# A nanobody against an Ignicoccus SHSP domain, swap by swap

The surface this nanobody covers is a patch of strands and neighbouring loops on an SHSP domain-containing protein from Ignicoccus. Glutamates and aspartates are plentiful there, mixed with valines, prolines and a few basic residues. Every structure and binding outcome here is computed rather than measured.

Target sequence: MVRVSPNGKAEPLHTVFDLPDRVEILIDLPLADEKSLTVSLYQKTLKVRAKLREKILIGGYEVEEYVKIMKIPEDVDEEYELEIVNREGPIVVIVFPKAARP

Starting nanobody: EVQLQESGGGLVQAGGSLRLSCAASGSTSRIIGMGWYRQAPGKQREVVAVIYSKGKIFYVDSVKGRFTISRDNAKNTVYLQMNSLKPEDTAVYYCNVLILRYGLYYEWGKGTLVTVSS

In silico complex, binder last:
């Protein structure tokens, strides 16, 4: 269930796969404008934002933006790979290799 | 579509060395990681080593210091240098590529058998 708030933001659904050598994060952003996608990582906190192509009602609230904030595991490398899947109903895939011992 | 061609397996005495190679061909521009998994009889397939496109390397603990993964980007070929081999390393070794294009998916090689005799 998508969580919504009165400030026009919704928290998108996500799935995390924790594998021996990497973490894979999938974030479902239906109706989002892929050109508006932003991803930032600071102090192991991932923030993903995307504007919807048009405002929609979810649970009685007008929603115009997805915002996902999540802590990433301590054992991953912060240099990640990212790809947008299905550009019309985007799913963002983010791959964090596990932290290498240099 | 990506196709994988593995080579380098065989029979070797404990303490010996082998070098595995895996060449990737086809639509290789979206490969974000290449690596090796192994499966011993009666066990689940396990990751051995992965080299990511940005240069980060993962090894399973049991092979650290003995195995070295490397990649030739011009040839889209990954290598696994296996030194100080033990009977416990006996397995079918599978090349694997991680592809991030319109989705996240894996391509697997057919596997090459490594047998380490004591």
């Amino acid at each position: 269930m998508v969580r919504v708030s009165p400030n026009g933001k919704a928290e998108p659904l996500h799935t995390v796969f924790d594998l021996p050598d990497r973490v894979e994060i999938l974030i479902d952003l239906p109706l989002a404008d892929e050109k508006s996608l932003t991803v930032s990582l600071y102090q192991k906190t991932l923030k993903v934002r995307a504007k919807l192509r048009e405002k929609i009602l979810i649970g009685g609230y007008e929603v115009e933006e997805y915002v996902k904030i999540m802590k990433i595991p301590e054992d991953v490398d912060e240099e990640y790979e990212l790809e947008i899947v299905n550009r019309e109903g985007p799913i963002v895939v983010i791959v964090f290799p596990k932290a290498a011992r240099p | 579509e990506v196709q994988l061609q593995e080579s380098g397996g065989g029979l070797v005495q404990a303490g010996g060395s082998l070098r595995l190679s895996c060449a990737a061909s086809g639509s290789t521009s979206r490969i974000i990681g290449m690596g090796w998994y192994r499966q011993a009889p009666g066990k689940q397939r396990e990751v051995v080593a992965v080299i990511y496109s940005k240069g980060k390397i993962f090894y399973v603990d049991s092979v650290k210091g003995r195995f070295t993964i490397s990649r030739d980007n011009a040839k889209n070929t990954v290598y696994l240098q296996m030194n100080s081999l033990k009977p416990e390393d006996t397995a079918v070794y599978y090349c694997n590529v991680l592809i991030l294009r319109y989705g996240l998916y894996y391509e697997w090689g057919k596997g090459t058998l490594v047998t380490v005799s004591s």

Numbering runs sequentially along each chain and follows no antibody scheme. Every swap is in the binder, and each mutant is built on and compared with the running best, initially the starting nanobody.

## CDR3 against the strands

Is the Leu100 to Gln mutant predicted to be the better binder?

Prediction: No, it is worse. In the binder's CDR3, Leu100 rests against target Glu81, Leu82, Glu83 and Val93. The mutant cannot be placed reliably, so its contacts are unknown, but a polar amide is plausibly a poor substitute for leucine against a valine and the carbon stems of glutamates.

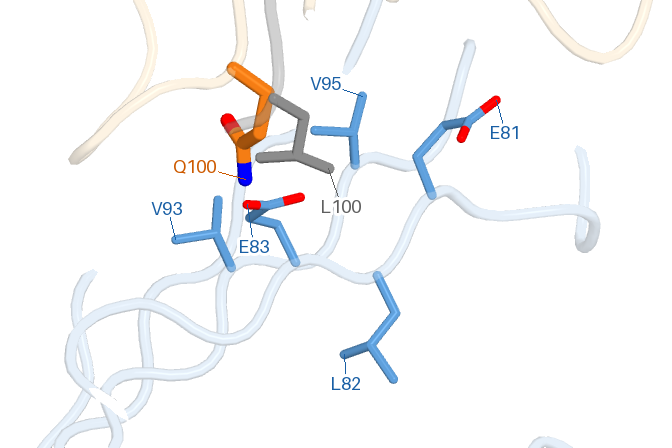
Leu100 to Gln near target Glu81, Leu82, Glu83, Val93 and Val95, with the old side chain gray, the new one orange and target residues blue. In every panel, a dashed line is a polar contact in that particular model; the text follows the consensus of the predictions, so the two can differ.

Should we worry that Leu100 to Glu might wreck binding?

Prediction: Yes, binding is expected to worsen sharply. No trustworthy binding geometry emerges. Glutamate probably gives up the same nonpolar packing while also bringing a negative charge close to target Glu81 and Glu83. Leu100 stays.

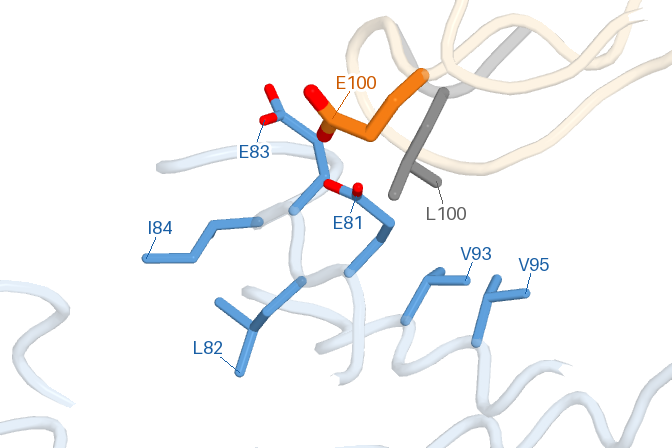
Leu100 to Glu, overlaid on the earlier pose beside target Glu81, Glu83, Val93 and Val95.

## CDR2 and the neighbouring loops

How do Ile32 to Leu, Val50 to Leu, Lys54 to Tyr and Tyr106 to His rate as a combination?

Prediction: Very harmful, most likely. In the running best, CDR1's Ile32 lies against target Glu81 and Val95. In CDR2, Val50 meets target Asp21, while Lys54 touches target Glu81 and hydrogen-bonds to the Tyr80 backbone. CDR3's Tyr106 hydrogen-bonds to target Arg22 and Glu24. The mutant's placement is uncertain, and no single swap can be blamed.

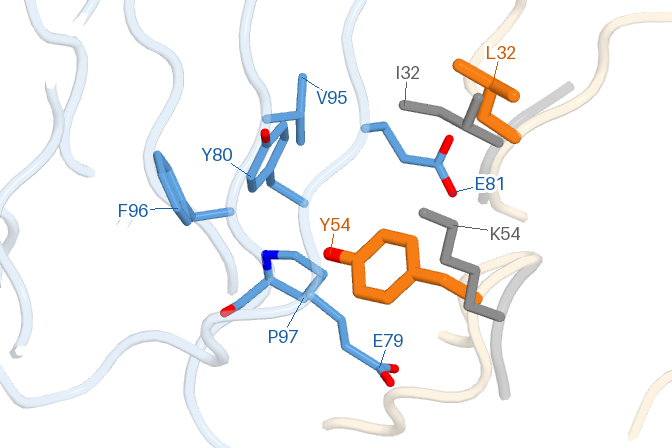
Lys54 to Tyr and Ile32 to Leu, overlaid on the earlier pose near target Glu79, Tyr80, Glu81 and Val95.

After Tyr52 to Arg, Ser53 to Phe, Leu100 to Ile and Tyr106 to Arg, how well does the nanobody bind?

Prediction: Probably far less well than before. Tyr52 in CDR2 hydrogen-bonds to the side chain and backbone of target Asp21 and leans on Arg22 and Pro97. Its neighbour Ser53 hydrogen-bonds to target Glu81. The swaps alter these residues along with two CDR3 contact positions, leaving no dependable model of the complex. Both replaced tyrosines contact target Arg22, so arginines may be repelled locally despite the acidic surroundings.

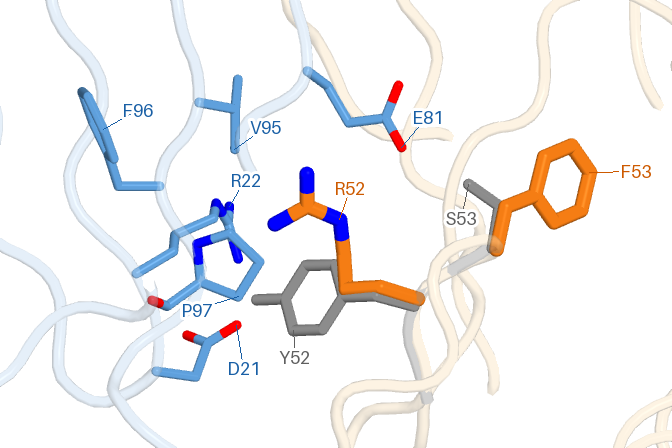
Tyr52 to Arg and Ser53 to Phe, overlaid on the earlier pose near target Asp21, Arg22, Glu81 and Pro97.

Is the joint effect of Ile32 to Val, Tyr52 to Arg, Phe58 to His and Tyr102 to Leu on affinity positive, negative or null?

Prediction: Strongly negative. Beforehand, the binder's Phe58 in CDR2 covers target Pro20 and Asp21, while its Tyr102 in CDR3 only grazes target Glu83 and Val85. Where the mutant sits is unclear. Arginine at binder position 52 is again a suspect, though the accompanying swaps could also be responsible.

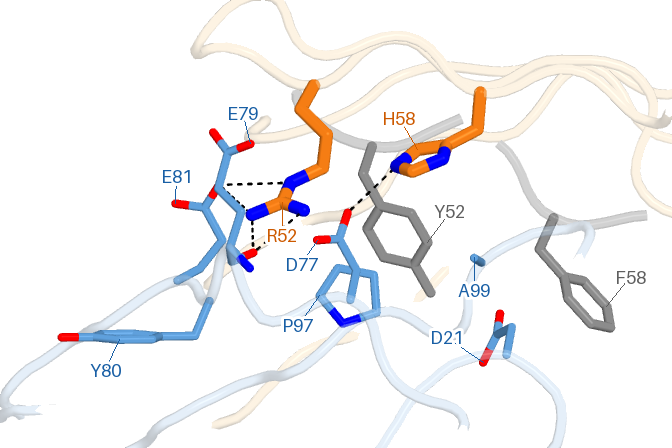
Tyr52 to Arg and Phe58 to His, with target Asp21, Asp77, Glu79, Glu81 and Pro97.

How would we characterise the effect of Ser53 to Leu on binding?

Prediction: Favourable, as modelled binding improves. The serine's hydrogen bond to target Glu81 gives way to a glancing touch from leucine, and binder Lys54 loses its packing against that glutamate, though the two are linked by a salt bridge. These contacts do not explain the gain. Leu53 joins the running best.

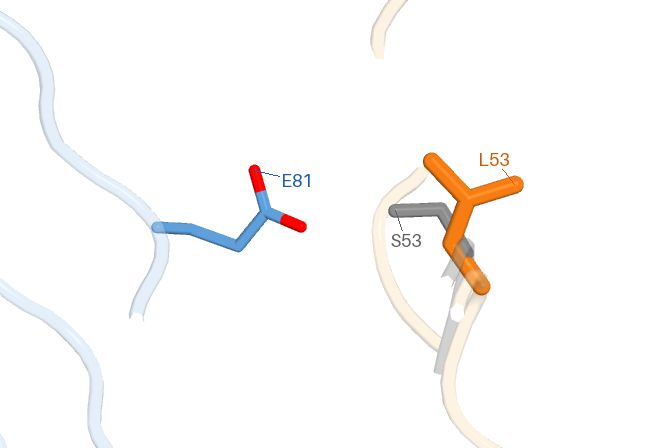
Ser53 to Leu beside target Glu81.

Is a mutant with Tyr52 to Trp, Lys54 to Arg, Tyr102 to Gly and Tyr106 to Asp predicted to be the better binder?

Prediction: Yes, it is better. Trp52 lies against target Asp21, Arg22 and Pro97, trading tyrosine's hydrogen bonding to Asp21 for a bond to the target's Lys98 backbone. Arg54 keeps the salt bridge to target Glu81, loses the Tyr80 backbone bond and gains contact with Glu79.

In CDR3, the Gly102 backbone hydrogen-bonds to target Glu83, while Asp106 merely brushes target Arg22, where tyrosine had a hydrogen bond. Elsewhere, binder Ile57 gains a backbone-to-backbone hydrogen bond with target Ala100, and framework Val47 reaches target Asp21. A broader ring and a more flexible loop may improve the fit, but the credit belongs to the set, and all four swaps carry forward.

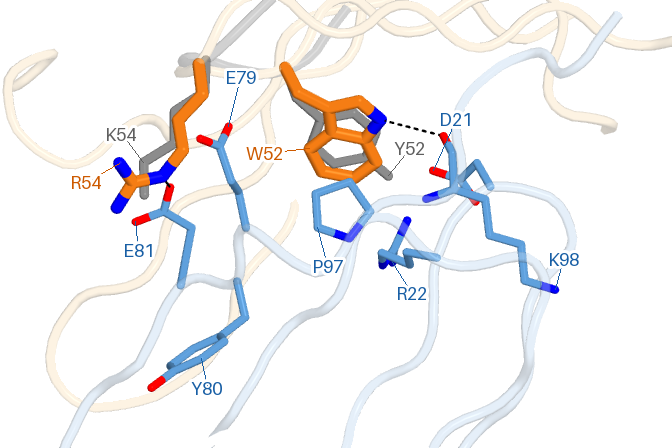
Tyr52 to Trp and Lys54 to Arg, with target Asp21, Arg22, Glu79, Glu81, Pro97 and Lys98.

Is Tyr59 to Asn cause for concern about binding?

Prediction: No, it seems to leave binding about the same. Neither side chain makes a lasting target contact at this CDR2 position, which probably explains the indifference. The running best keeps Tyr59.

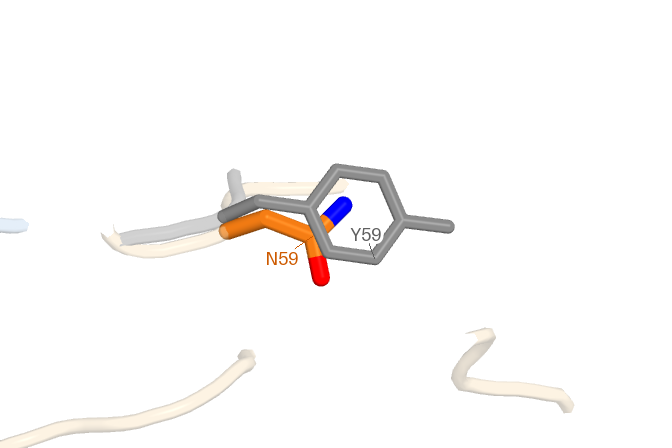
Tyr59 to Asn, with no target residue close enough to draw.

How should we rate Leu53 to Arg, Arg54 to Tyr, Lys56 to Tyr and Arg101 to Tyr together?

Prediction: Most likely very harmful to binding. The binder's Arg54 and Lys56 form salt bridges with target Glu81 and Asp77 respectively, whereas its Leu53 and CDR3's Arg101 make only marginal contact. The mutant has no convincing bound arrangement. Uncharged tyrosines cannot supply those salt bridges, which is one plausible cause.

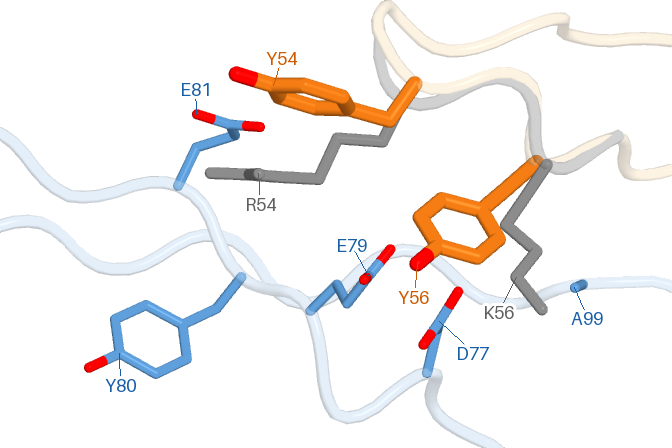
Arg54 to Tyr and Lys56 to Tyr, overlaid on the earlier pose near target Asp77, Glu79, Glu81 and Ala99.

With Leu53 to Tyr, Phe58 to Asn, Leu98 to Met and Gly103 to Ser, how well does the design bind?

Prediction: Probably much less well than before. In the running best, Phe58 covers target Pro20 and Asp21, and CDR3's Leu98 rests on target Arg22. The binder's Leu53 and Gly103 only skim the surface. Losing an aromatic ring against proline could be costly, but the new contacts cannot be read reliably and the swaps cannot be separated.

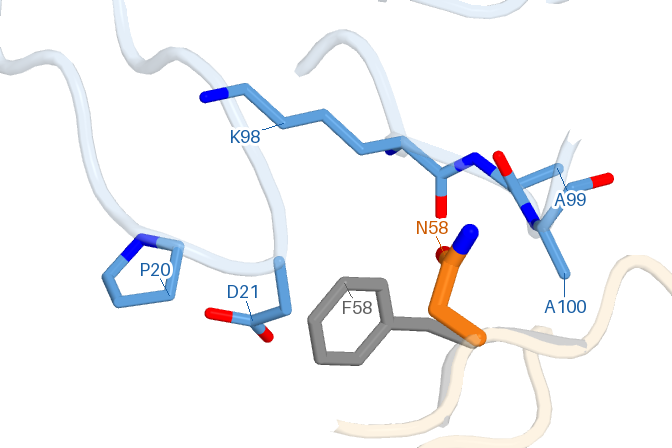
Phe58 to Asn, overlaid on the earlier pose near target Pro20, Asp21 and Lys98.

## The strand face and its surroundings

Does Leu100 to Pro have a positive, negative or null effect on affinity?

Prediction: Negative, by a wide margin. Leucine spans target Glu81, Leu82, Glu83 and Val93, and the proline mutant cannot be positioned with confidence. Proline has less reach and restricts the backbone, so being nonpolar is apparently not enough here.

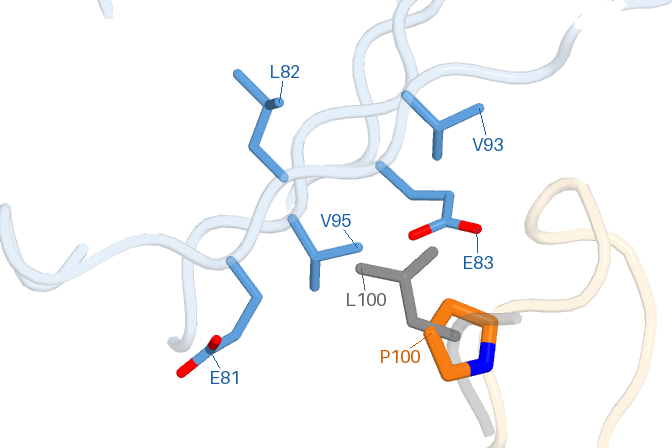
Leu100 to Pro, overlaid on the earlier pose beside target Glu81, Leu82, Glu83 and Val93.

What does Arg30 to Gly do to binding?

Prediction: The effect is favourable, and computed binding improves. This CDR1 arginine forms a salt bridge with target Glu83 in the starting design, but hardly reaches it in the running best. Glycine makes no persistent contact, so the contacts leave the gain unexplained, although extra loop freedom is a possibility. Gly30 carries forward.

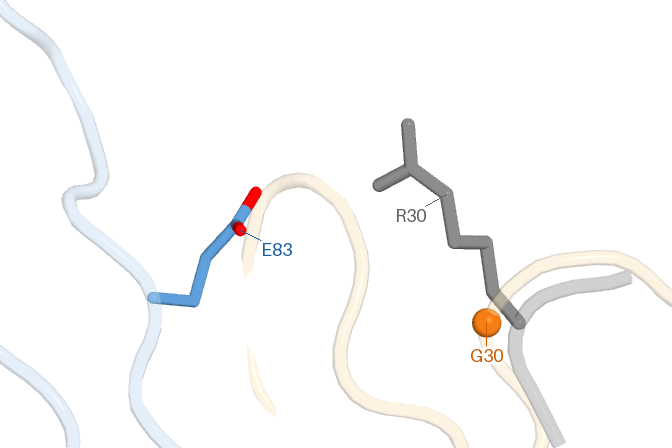
Arg30 to Gly near target Glu83.

Does Tyr59 to Arg make a better predicted binder?

Prediction: No, the two are comparable. Tyrosine now lightly touches target Ala100, and arginine finds no regular partner. As with asparagine, the side chain seems to matter little, and Tyr59 stays.

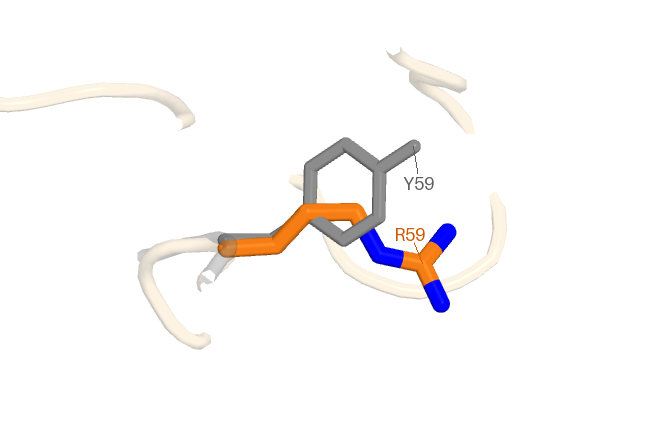
Tyr59 to Arg, with no target residue near enough to appear.

Should we fear for binding after Ile57 to Thr, Leu100 to Met, Arg101 to Tyr and Asp106 to Gly?

Prediction: Yes, it is expected to worsen greatly. Before the swaps, CDR2's Ile57 bonds through its backbone to target Ala100, and binder Leu100 sits on the strands. Binder Arg101 and Asp106 make only faint contact. The mutant's geometry is unresolved. Replacing Leu100 is a reasonable suspect given the single swaps there, but methionine is not tested alone.

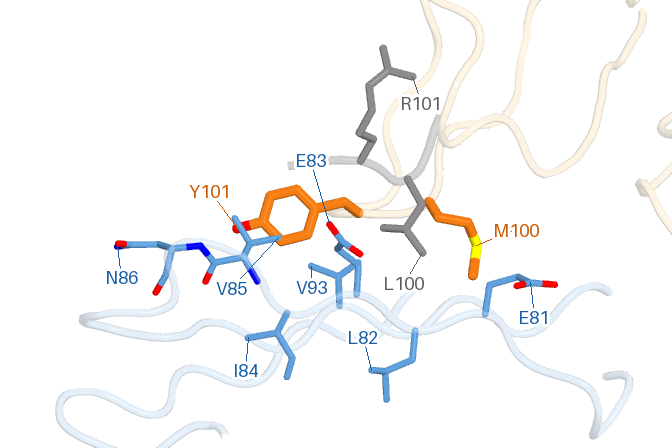
Leu100 to Met and Arg101 to Tyr, overlaid on the earlier pose near target Glu81, Glu83, Val85 and Val93.

How does Leu104 to Gln rate as a change to binding?

Prediction: Very harmful, in all likelihood. CDR3's Leu104 nestles against target Glu24, Val93 and Val95. Glutamine keeps the Val93 contact and hydrogen-bonds to Glu24, but loses Val95, which binder Leu100 now touches. The new hydrogen bond apparently cannot make up for poorer hydrophobic cover of the valines.

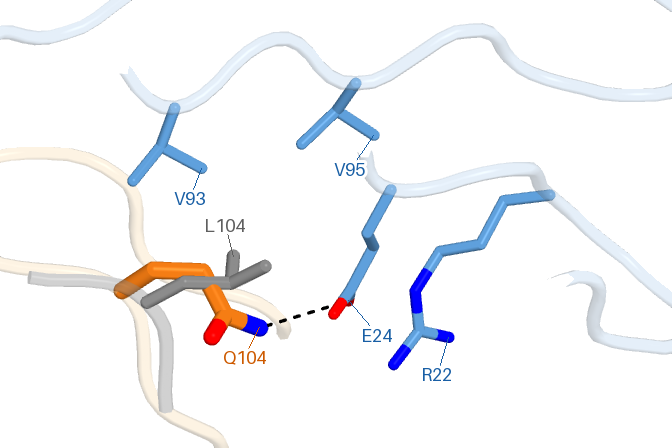
Leu104 to Gln, with target Arg22, Glu24, Val93 and Val95.

After Ile32 to Trp, how well does the nanobody hold its target?

Prediction: Probably far less well. Isoleucine contacts target Glu81 and Val95, while tryptophan retains only Val95. Binder Leu100 also loses its contact with target Leu82, suggesting that the bulky ring disturbs neighbouring packing. Ile32 stays.

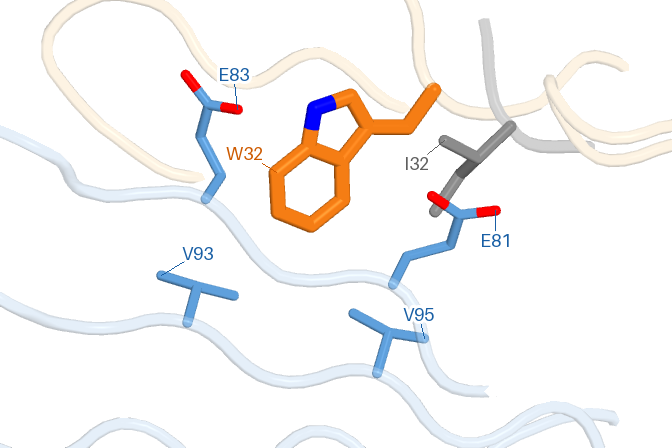
Ile32 to Trp, with target Glu81, Glu83, Val93 and Val95.

## CDR2 against the target's loops

Is the combined effect of Trp52 to Tyr, Lys56 to Arg, Phe58 to Tyr and Gly102 to Tyr on affinity positive, negative or null?

Prediction: Negative. Tyr52 regains its hydrogen bonding to target Asp21 but lacks tryptophan's bond to the Lys98 backbone. Tyr58 keeps target Pro20 and Asp21 while losing Lys98, and Tyr102 gives up glycine's backbone bond to target Glu83. Arg56 forms a salt bridge with target Asp77, which lysine only rests against in the running best. The losses seem to outweigh the gains, though no swap is isolated, and none is kept.

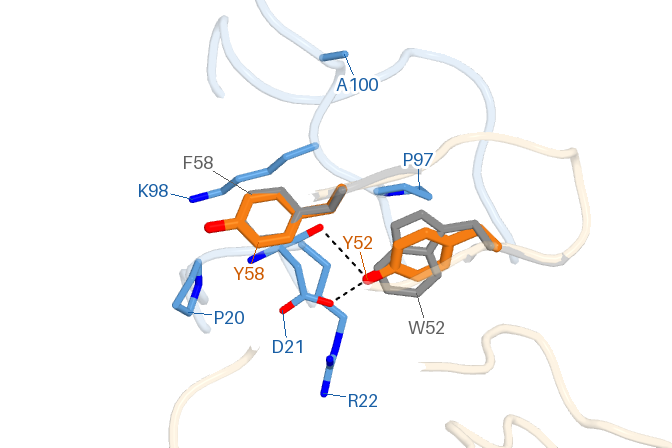
Trp52 to Tyr and Phe58 to Tyr, with target Pro20, Asp21, Arg22, Pro97 and Lys98.

## The whole interface

The best design overall carries Arg30 to Gly, Tyr52 to Trp, Ser53 to Leu, Lys54 to Arg, Tyr102 to Gly and Tyr106 to Asp. It is predicted to bind far better than the starting nanobody, with moderate confidence in the modelled interface.

Final nanobody: EVQLQESGGGLVQAGGSLRLSCAASGSTSGIIGMGWYRQAPGKQREVVAVIWLRGKIFYVDSVKGRFTISRDNAKNTVYLQMNSLKPEDTAVYYCNVLILRGGLYDEWGKGTLVTVSS

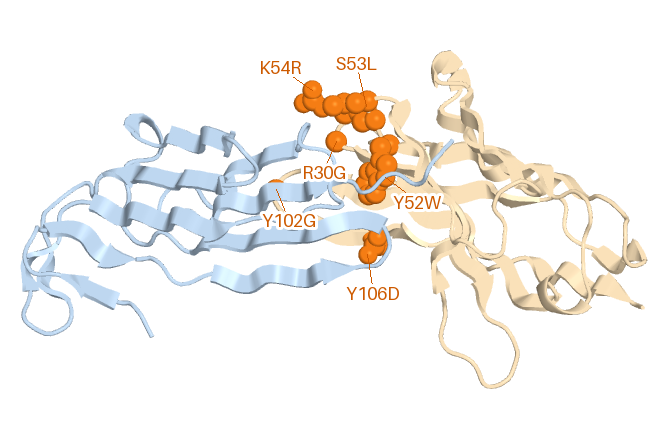
The final complex, with the target pale blue, the binder pale orange and side chains that differ from the start as orange spheres.

On the target's strands, the predictions favor medium-sized hydrophobic side chains: binder Ile32, Leu100 and Leu104, gathered around target Val93 and Val95. Single swaps give the clearest warnings here, arguing against Gln, Glu or Pro at binder position 100, Gln at 104 and the bulk of Trp at 32.

Along the target's loops, the favored designs use aromatic Trp52 and Phe58 to cover target Pro20, Asp21, Arg22 and Pro97, and positive Arg54 and Lys56 to face target Glu81 and Asp77. Binder Ile57 and Gly102 add backbone hydrogen bonds. These preferences come from combined swaps and are less certain, as is the warning against arginine at binder position 52.

At the binder's margins, the predictions favor Gly30 and Leu53 and are indifferent to the swaps tried at position 59. Across this acidic surface, they favor keeping the hydrophobic packing intact, with positive charge placed beside specific acidic partners.